# Antibody Fv swaps against a polymerase beta nucleotidyltransferase domain

Target, a bacterial polymerase beta nucleotidyltransferase domain-containing protein: MTEEVLESIAQRIARAFQPEKVILFGSYASGMPTPDSDVDILVIMETALRPPERDLIVSDLFRPRPCPMDILVYTPQEVQEQLRKRDPFIAEVLRTGRVLYAQK

Starting Fv: VH: QVQLVESGGGVVQPGRSLRLSCAASGFTFSKYIMHWVRQAPGKGLEWVAVIYEYGDYTSYIESVKGRFTISRDNSKNTLYLQMNSLRVEDTAVYYCALGPRGVVEEFSNWGQGTLVTVSS VL: DVVMTQSPLSLAVTLGQPASISCRSTQSLQSRYGVSYLNWFQQRPGQSPRRLIYKASNRASGVPDRFSGSESGTDFTLKISRVEAEDVGLYYCMQDESETLTFGQGTKVEIK

Predicted complex (target, then binder):
């Protein structure tokens, strides 16, 4: 997995959806991937779509996939709600994740 | 109206090179992933290569890696396939096709194809 | 690699009768939300392919409603409810779930 591929993934999402952020998390962000590891991506963007449809429309950009990858989409409001609830997953992604793209 | 037109096919000997072109019109070419797909005479469809819209990622079927190079010139609305070290088994009609910008657009349009024949 | 296997490879159908083509994948084509990345293509004699079905069961724009797709696990079926003369040609399934795209071998449909 090269830096060029990660940048390409982030830029393709950014052009298509104008998200607030695209964050790499999981083993590729921590620097300890195995050959079987997925590239884990959190996309933070406004959307009226239900959660299953969000993940699908973003994943549909990558066919064929450049690598095994897992894409999650949250709205900014949902991120704030999960932080308020002290959700350990979202807090960890924001703490240790690597921002590949951000507006402003 | 979306239009894709391949050119550059012909008859060549094994070990030689050809460059295929796919001229695109009627849509914003620079926003689409593009594919090459081939079909050997009397045989089925085989995916060959993909290129992302800015040329920042490419991928190939194993049998052509190191021999074929997919590229694009967005200023000319043209997709290319450089085919080096051609083999008899590369004989096929080569199609260019739209890749995803969304699932509906993927493979929604194909060119008419250009024939490449590799023979001694 | 994901291998796609079609059956039958050749099919002769009486005009106006139903036809059914099967496609089997060596692995799951489902997203984690249950959507399968399986496509069906038609190639009429002397023409380029066109997509009939995407995501296993959705008809592409302009495709008549006599074409339908269904799935069960890793088995996929294309059905033509009433075959017309224009339906003669080759039919291919294709998966786009993995890092490569793979087609089935094709099924030739003829009118007998």

The site spans two helical stretches of the target, around R12 and D55–D60, the F62–P68 loop and a strand beginning near D70. Residues labelled VH or VL are the binder's, and each chain is numbered sequentially. All structures and binding effects here are computed, not measured.

## VL D96G/L101A

In CDR-L3, VL D96 rests against target R63 and VL L101 against target P64. When both swaps are applied, predicted contact with the target weakens sharply. No reliable pose emerges, perhaps because the trimmed side chains leave the target loop unsupported.

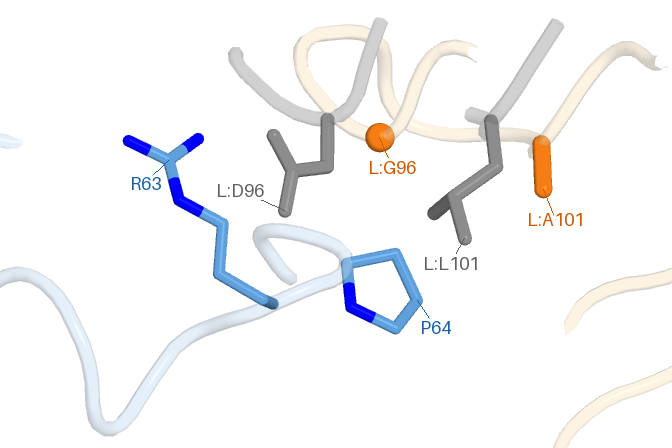
VL D96G/L101A beside target R63 and P64, with old side chains gray, new ones orange and target residues blue. Throughout, dashed lines are the polar contacts of just the one model drawn; the text goes by what most predictions agree on, which may be fewer bonds.

## VH Y52F

VH Y52, in CDR-H2, lies against target R12 and F62. With phenylalanine in place, the binder is predicted to underperform the incumbent, still the starting Fv. The ring keeps F62 but loses R12, and the VL E99 salt bridge to target R65 disappears. The hydroxyl may help seat the ring.

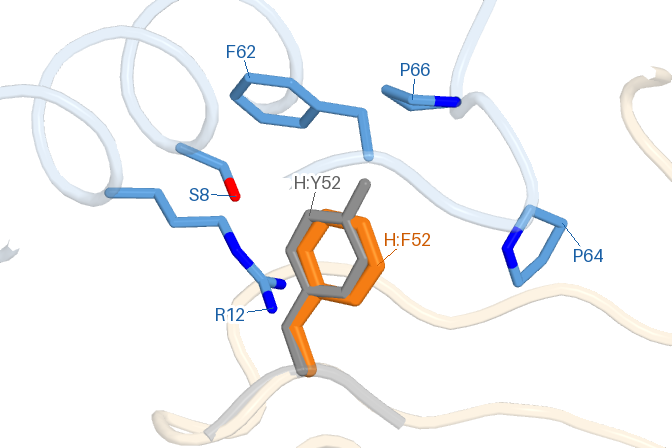
VH Y52F with target R12, F62, P64 and P66.

## VH Y57M

VH Y57, also in CDR-H2, touches target P66. The mutant is set against the incumbent, and its modelled binding is superior. Methionine keeps P66 and adds target S8, probably because a slim, flexible chain fits between helix and loop. This mutant becomes the incumbent.

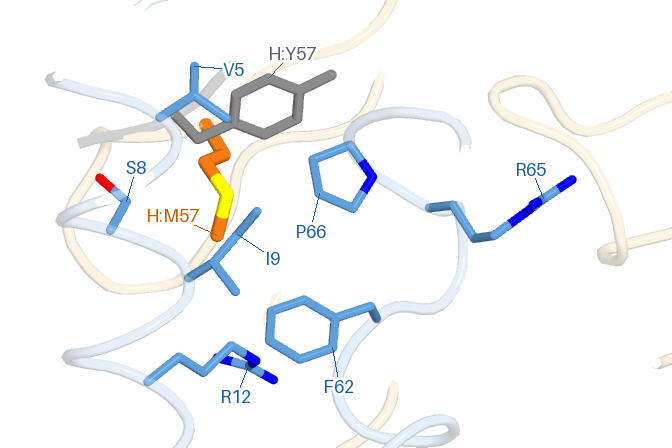
VH Y57M among target V5, S8, I9 and P66.

## VH Y52R and VL D96I

VH Y52 contacts target R12 and F62 and hydrogen-bonds to the P64 backbone, while VL D96 grazes target R63. When these swaps are applied, predicted binding falls steeply. The pose is unresolved. Placing a positive charge beside R12 and removing a negative one near R63 could both hurt.

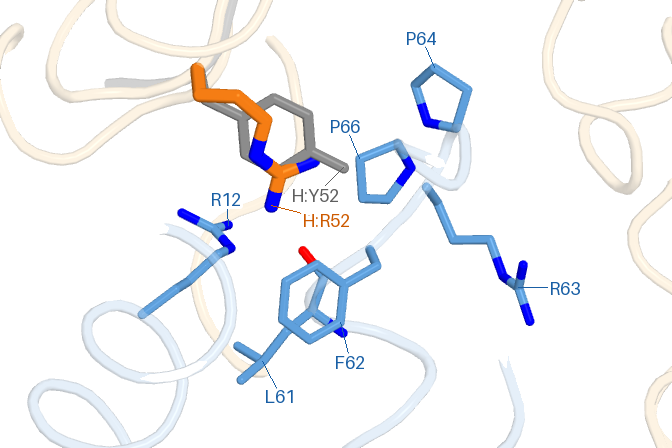
VH Y52R overlaid on the incumbent's pose, near target R12, F62 and P64.

## VH R101Y/E106D and VL Y33I/L101V

VH R101 and E106, in CDR-H3, make no lasting target contact. VL Y33, in CDR-L1, touches target D55 and hydrogen-bonds to S59 and the I71 backbone; VL L101 meets target P64. With all four swaps in place, the binder outperforms the incumbent in prediction.

VL I33 trades the hydrogen bonds for packing against target P52, D55 and L56, a partly nonpolar surface that may suit it. VL V101 keeps P64, VH Y101 brushes target R15, and VH D106 stays unengaged. No single swap can be credited, and all four carry forward.

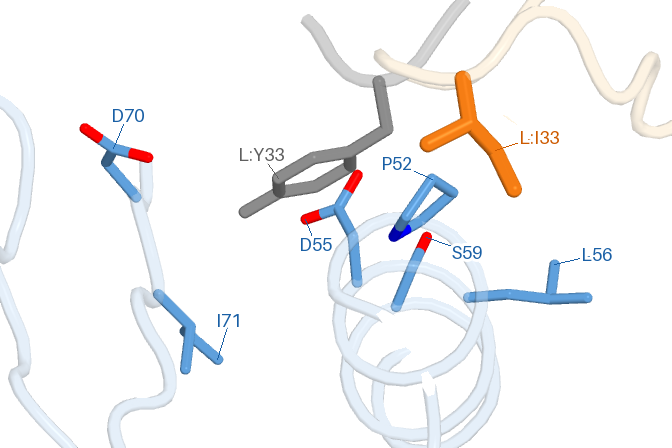
VL Y33I beside target P52, D55, L56 and S59.

## VH Y52P and VL E97M

VH Y52 now touches target R12, F62 and P66 and hydrogen-bonds to the R63 and P64 backbone. VL E97, in CDR-L3, forms a salt bridge with target R65 and backbone hydrogen bonds to R63 and R65. Set against the incumbent, the mutant's computed binding is far inferior. No dependable pose remains, plausibly because proline lacks tyrosine's reach and methionine cannot form a salt bridge.

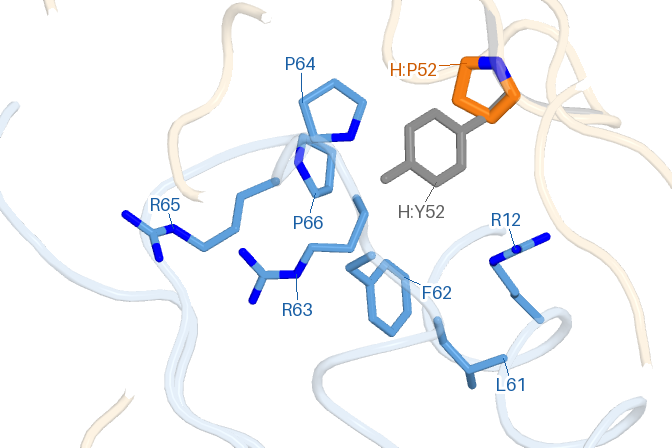
VH Y52P overlaid on the incumbent's pose, near target R12 and the L61–P66 stretch.

## VH I33V and VL R32K/K55L/S98K

VH I33, in CDR-H1, leans on target R12. VL R32 (CDR-L1) and K55 (CDR-L2) form salt bridges with target D70 and D60 respectively, and VL S98 (CDR-L3) bonds to target R65 backbone to backbone. When the swaps are applied, contact with the target should weaken.

VL K32 and K98 preserve their predecessors' bonds. VL L55 loses D60 and only grazes target L56, which VL V35 no longer touches, and VH V33 hardly reaches R12. The missing salt bridge is a plausible cause, though it is not isolated.

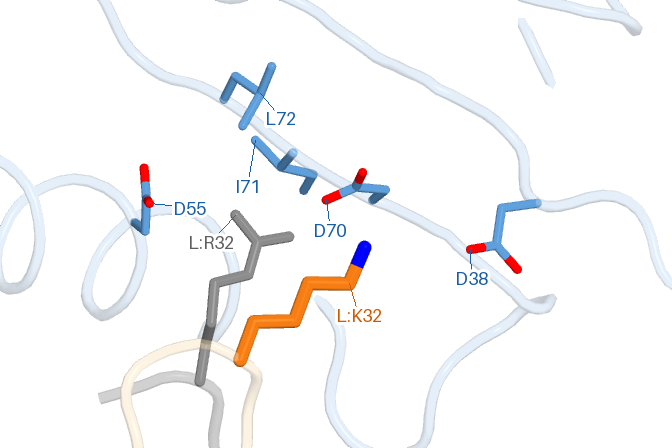
VL R32K near target D55, D70 and I71.

## VL S31G

VL S31, in CDR-L1, just brushes target S59. With glycine in place, the binder roughly matches the incumbent in prediction. That contact goes, as does VL I33's contact with target P52, apparently at little cost. The swap is not kept.

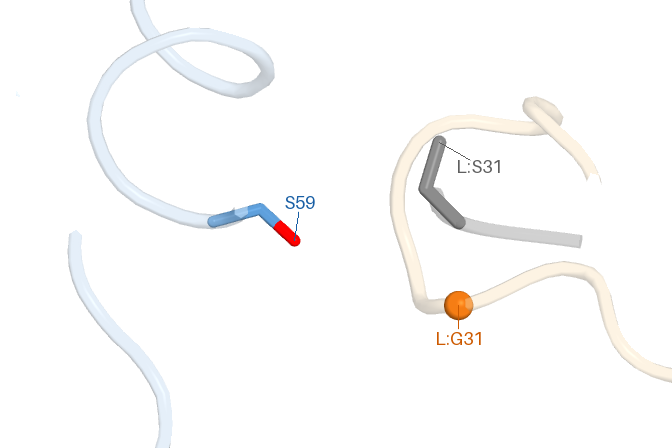
VL S31G beside target S59.

## VH E53T/Y54Q/M57W/P100E

In CDR-H2, VH E53 forms a salt bridge with target R12, VH Y54 covers target S8 and Q11, and VH M57 contacts target V5, S8, I9 and P66. The backbone of VH P100, in CDR-H3, hydrogen-bonds to R12. Against the incumbent, the mutant's modelled binding is much poorer.

VH T53 offers R12 only a hydrogen bond, VH Q54 grazes target R15, VH W57 leaves the helix for target R65 and P66, and VH E100 barely reaches target D60. Together they probably loosen the hold on the R12 helix.

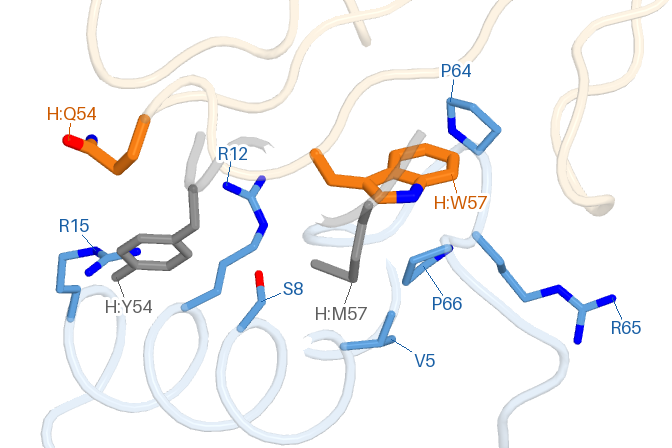
VH M57W/Y54Q with target V5, S8, R12, R15, R65 and P66.

## VL R32M/V101E

VL R32 pairs with target D70, and VL V101 sits against target P64. When both swaps are applied, contact with the target should weaken greatly. VL M32 makes no lasting contact, VL E101 still meets P64, and VL S98 loses its backbone bond to target R65. Either the lost salt bridge or a carboxylate pressed against proline could be responsible.

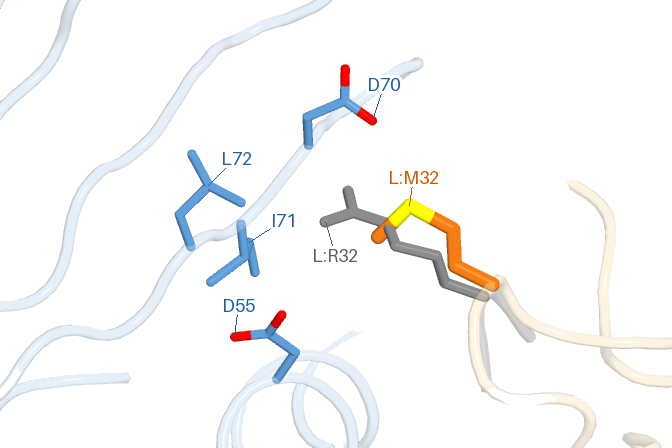
VL R32M near target D55, D70 and I71.

## VH I33V

VH I33 rests on target R12. With this swap alone in place, the binder is predicted to about match the incumbent. Valine barely reaches R12, so close packing here seems dispensable, and the earlier loss with VL R32K/K55L/S98K probably involves those swaps. Isoleucine stays.

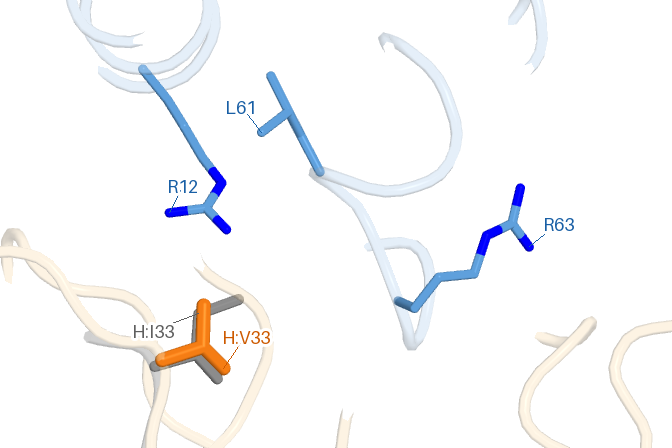
VH I33V near target R12, L61 and R63.

## VH G102I and VL E99M

VH G102, in CDR-H3, grazes target L61, and VL E99, in CDR-L3, lies along target R65, C67 and P68. Set against the incumbent, the mutant's predicted binding is superior.

VH I102 reaches target A16 and F17, while VL M99 keeps glutamate's contacts without its charge. VH Y101 also settles against A16, and VH S30 and the K31 backbone gain hydrogen bonds to target R15 and R12 respectively. Both patches are largely nonpolar, so either swap may contribute. Both carry forward.

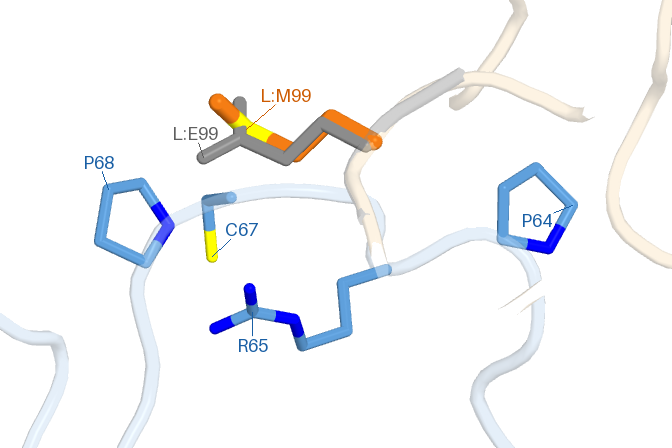
VL E99M beside target R65, C67 and P68.

## VH S30R/I33V/Y52H/Y54N

VH S30, in CDR-H1, hydrogen-bonds to target R15, and VH I33 touches target R12. VH Y52 links R12 to the target loop, and VH Y54 covers target S8 and Q11. When these swaps are applied, modelled contact weakens. VH R30 loses R15, and VH V33, H52 and N54 make only glancing contacts. New packing by CDR-H3 on target I57 and L61 apparently fails to compensate.

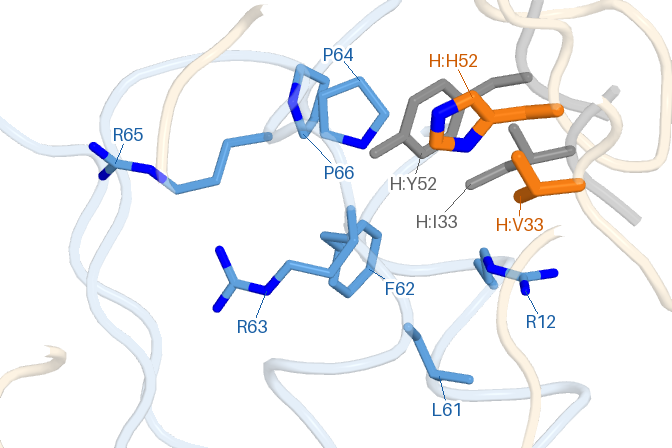
VH Y52H/I33V with target R12, L61, F62, R63 and P64.

## VH I33E/E53Q and VL I33Q/K55H

VH I33 and E53 contact target R12, the latter through a salt bridge. VL I33 covers target P52 and L56, and VL K55 pairs with target D60. With these swaps in place, the binder is predicted to underperform the incumbent by a wide margin. The pose is uncertain; changing both charged partners while making both isoleucines polar may be too disruptive.

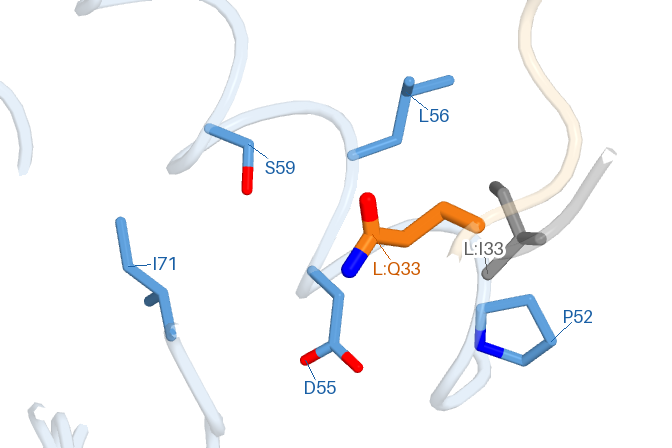
VL I33Q overlaid on the incumbent's pose, near target P52, D55 and L56.

## VH Y52R

VH Y52 touches target R12, F62 and P66 and hydrogen-bonds to the P64 backbone. Set against the incumbent, this single mutant's computed binding is far inferior. No trustworthy pose results. Arginine probably cannot replace the ring's packing and may repel R12, which could also explain its earlier showing alongside VL D96I.

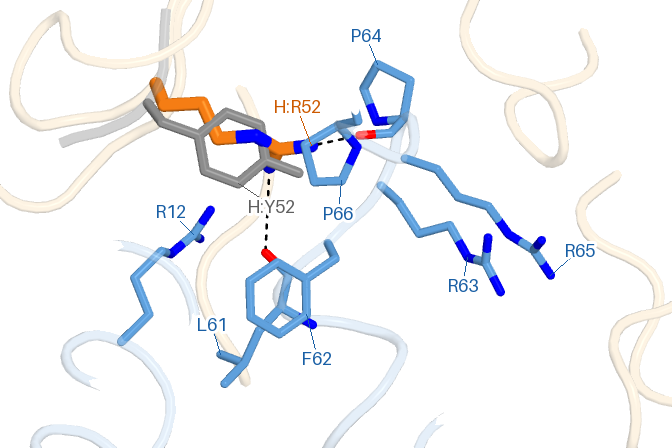
VH Y52R with target R12, F62, P64 and P66.

## What this target wants

The best design carries VH Y57M/R101Y/G102I/E106D and VL Y33I/E99M/L101V, and its predicted binding is far better than the starting Fv's.

Final Fv: VH: QVQLVESGGGVVQPGRSLRLSCAASGFTFSKYIMHWVRQAPGKGLEWVAVIYEYGDMTSYIESVKGRFTISRDNSKNTLYLQMNSLRVEDTAVYYCALGPYIVVEDFSNWGQGTLVTVSS VL: DVVMTQSPLSLAVTLGQPASISCRSTQSLQSRIGVSYLNWFQQRPGQSPRRLIYKASNRASGVPDRFSGSESGTDFTLKISRVEAEDVGLYYCMQDESMTVTFGQGTKVEIK

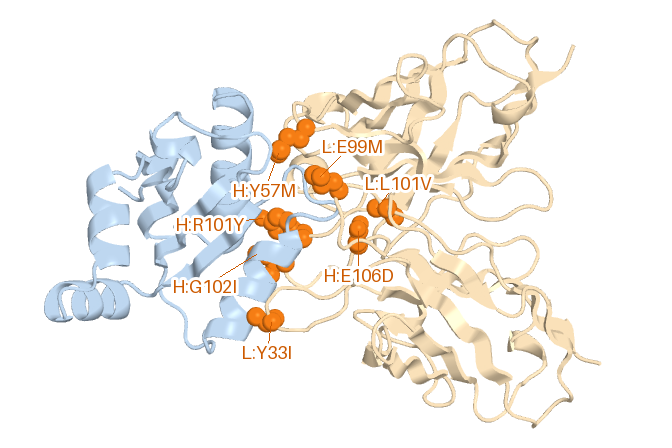
The whole final complex, with the target pale blue, the binder pale orange and changed side chains as orange spheres.

The predictions favor tyrosine at VH 52, bridging target R12 and the F62–P66 loop. Every mutant replacing it fares worse, including the single swaps to phenylalanine and arginine. They also favor flexible methionine over tyrosine at VH 57, against target V5, S8, I9 and P66.

Evidence from combined swaps supports nonpolar or aromatic side chains at VH 101 and 102 for target A16 and F17, VL 33 for P52 and L56, VL 99 for C67 and P68, and VL 101 for P64. It likewise supports keeping VH Y54 on the helix and preserving charge pairs: VH E53 with target R12, VL D96 with R63, VL E97 with R65, VL R32 with D55 and D70, and VL K55 with D60.

VH I33V and VL S31G each appear tolerated. The changes to avoid, by these predictions, are replacing VH Y52, removing the paired charges and making the nonpolar contacts polar.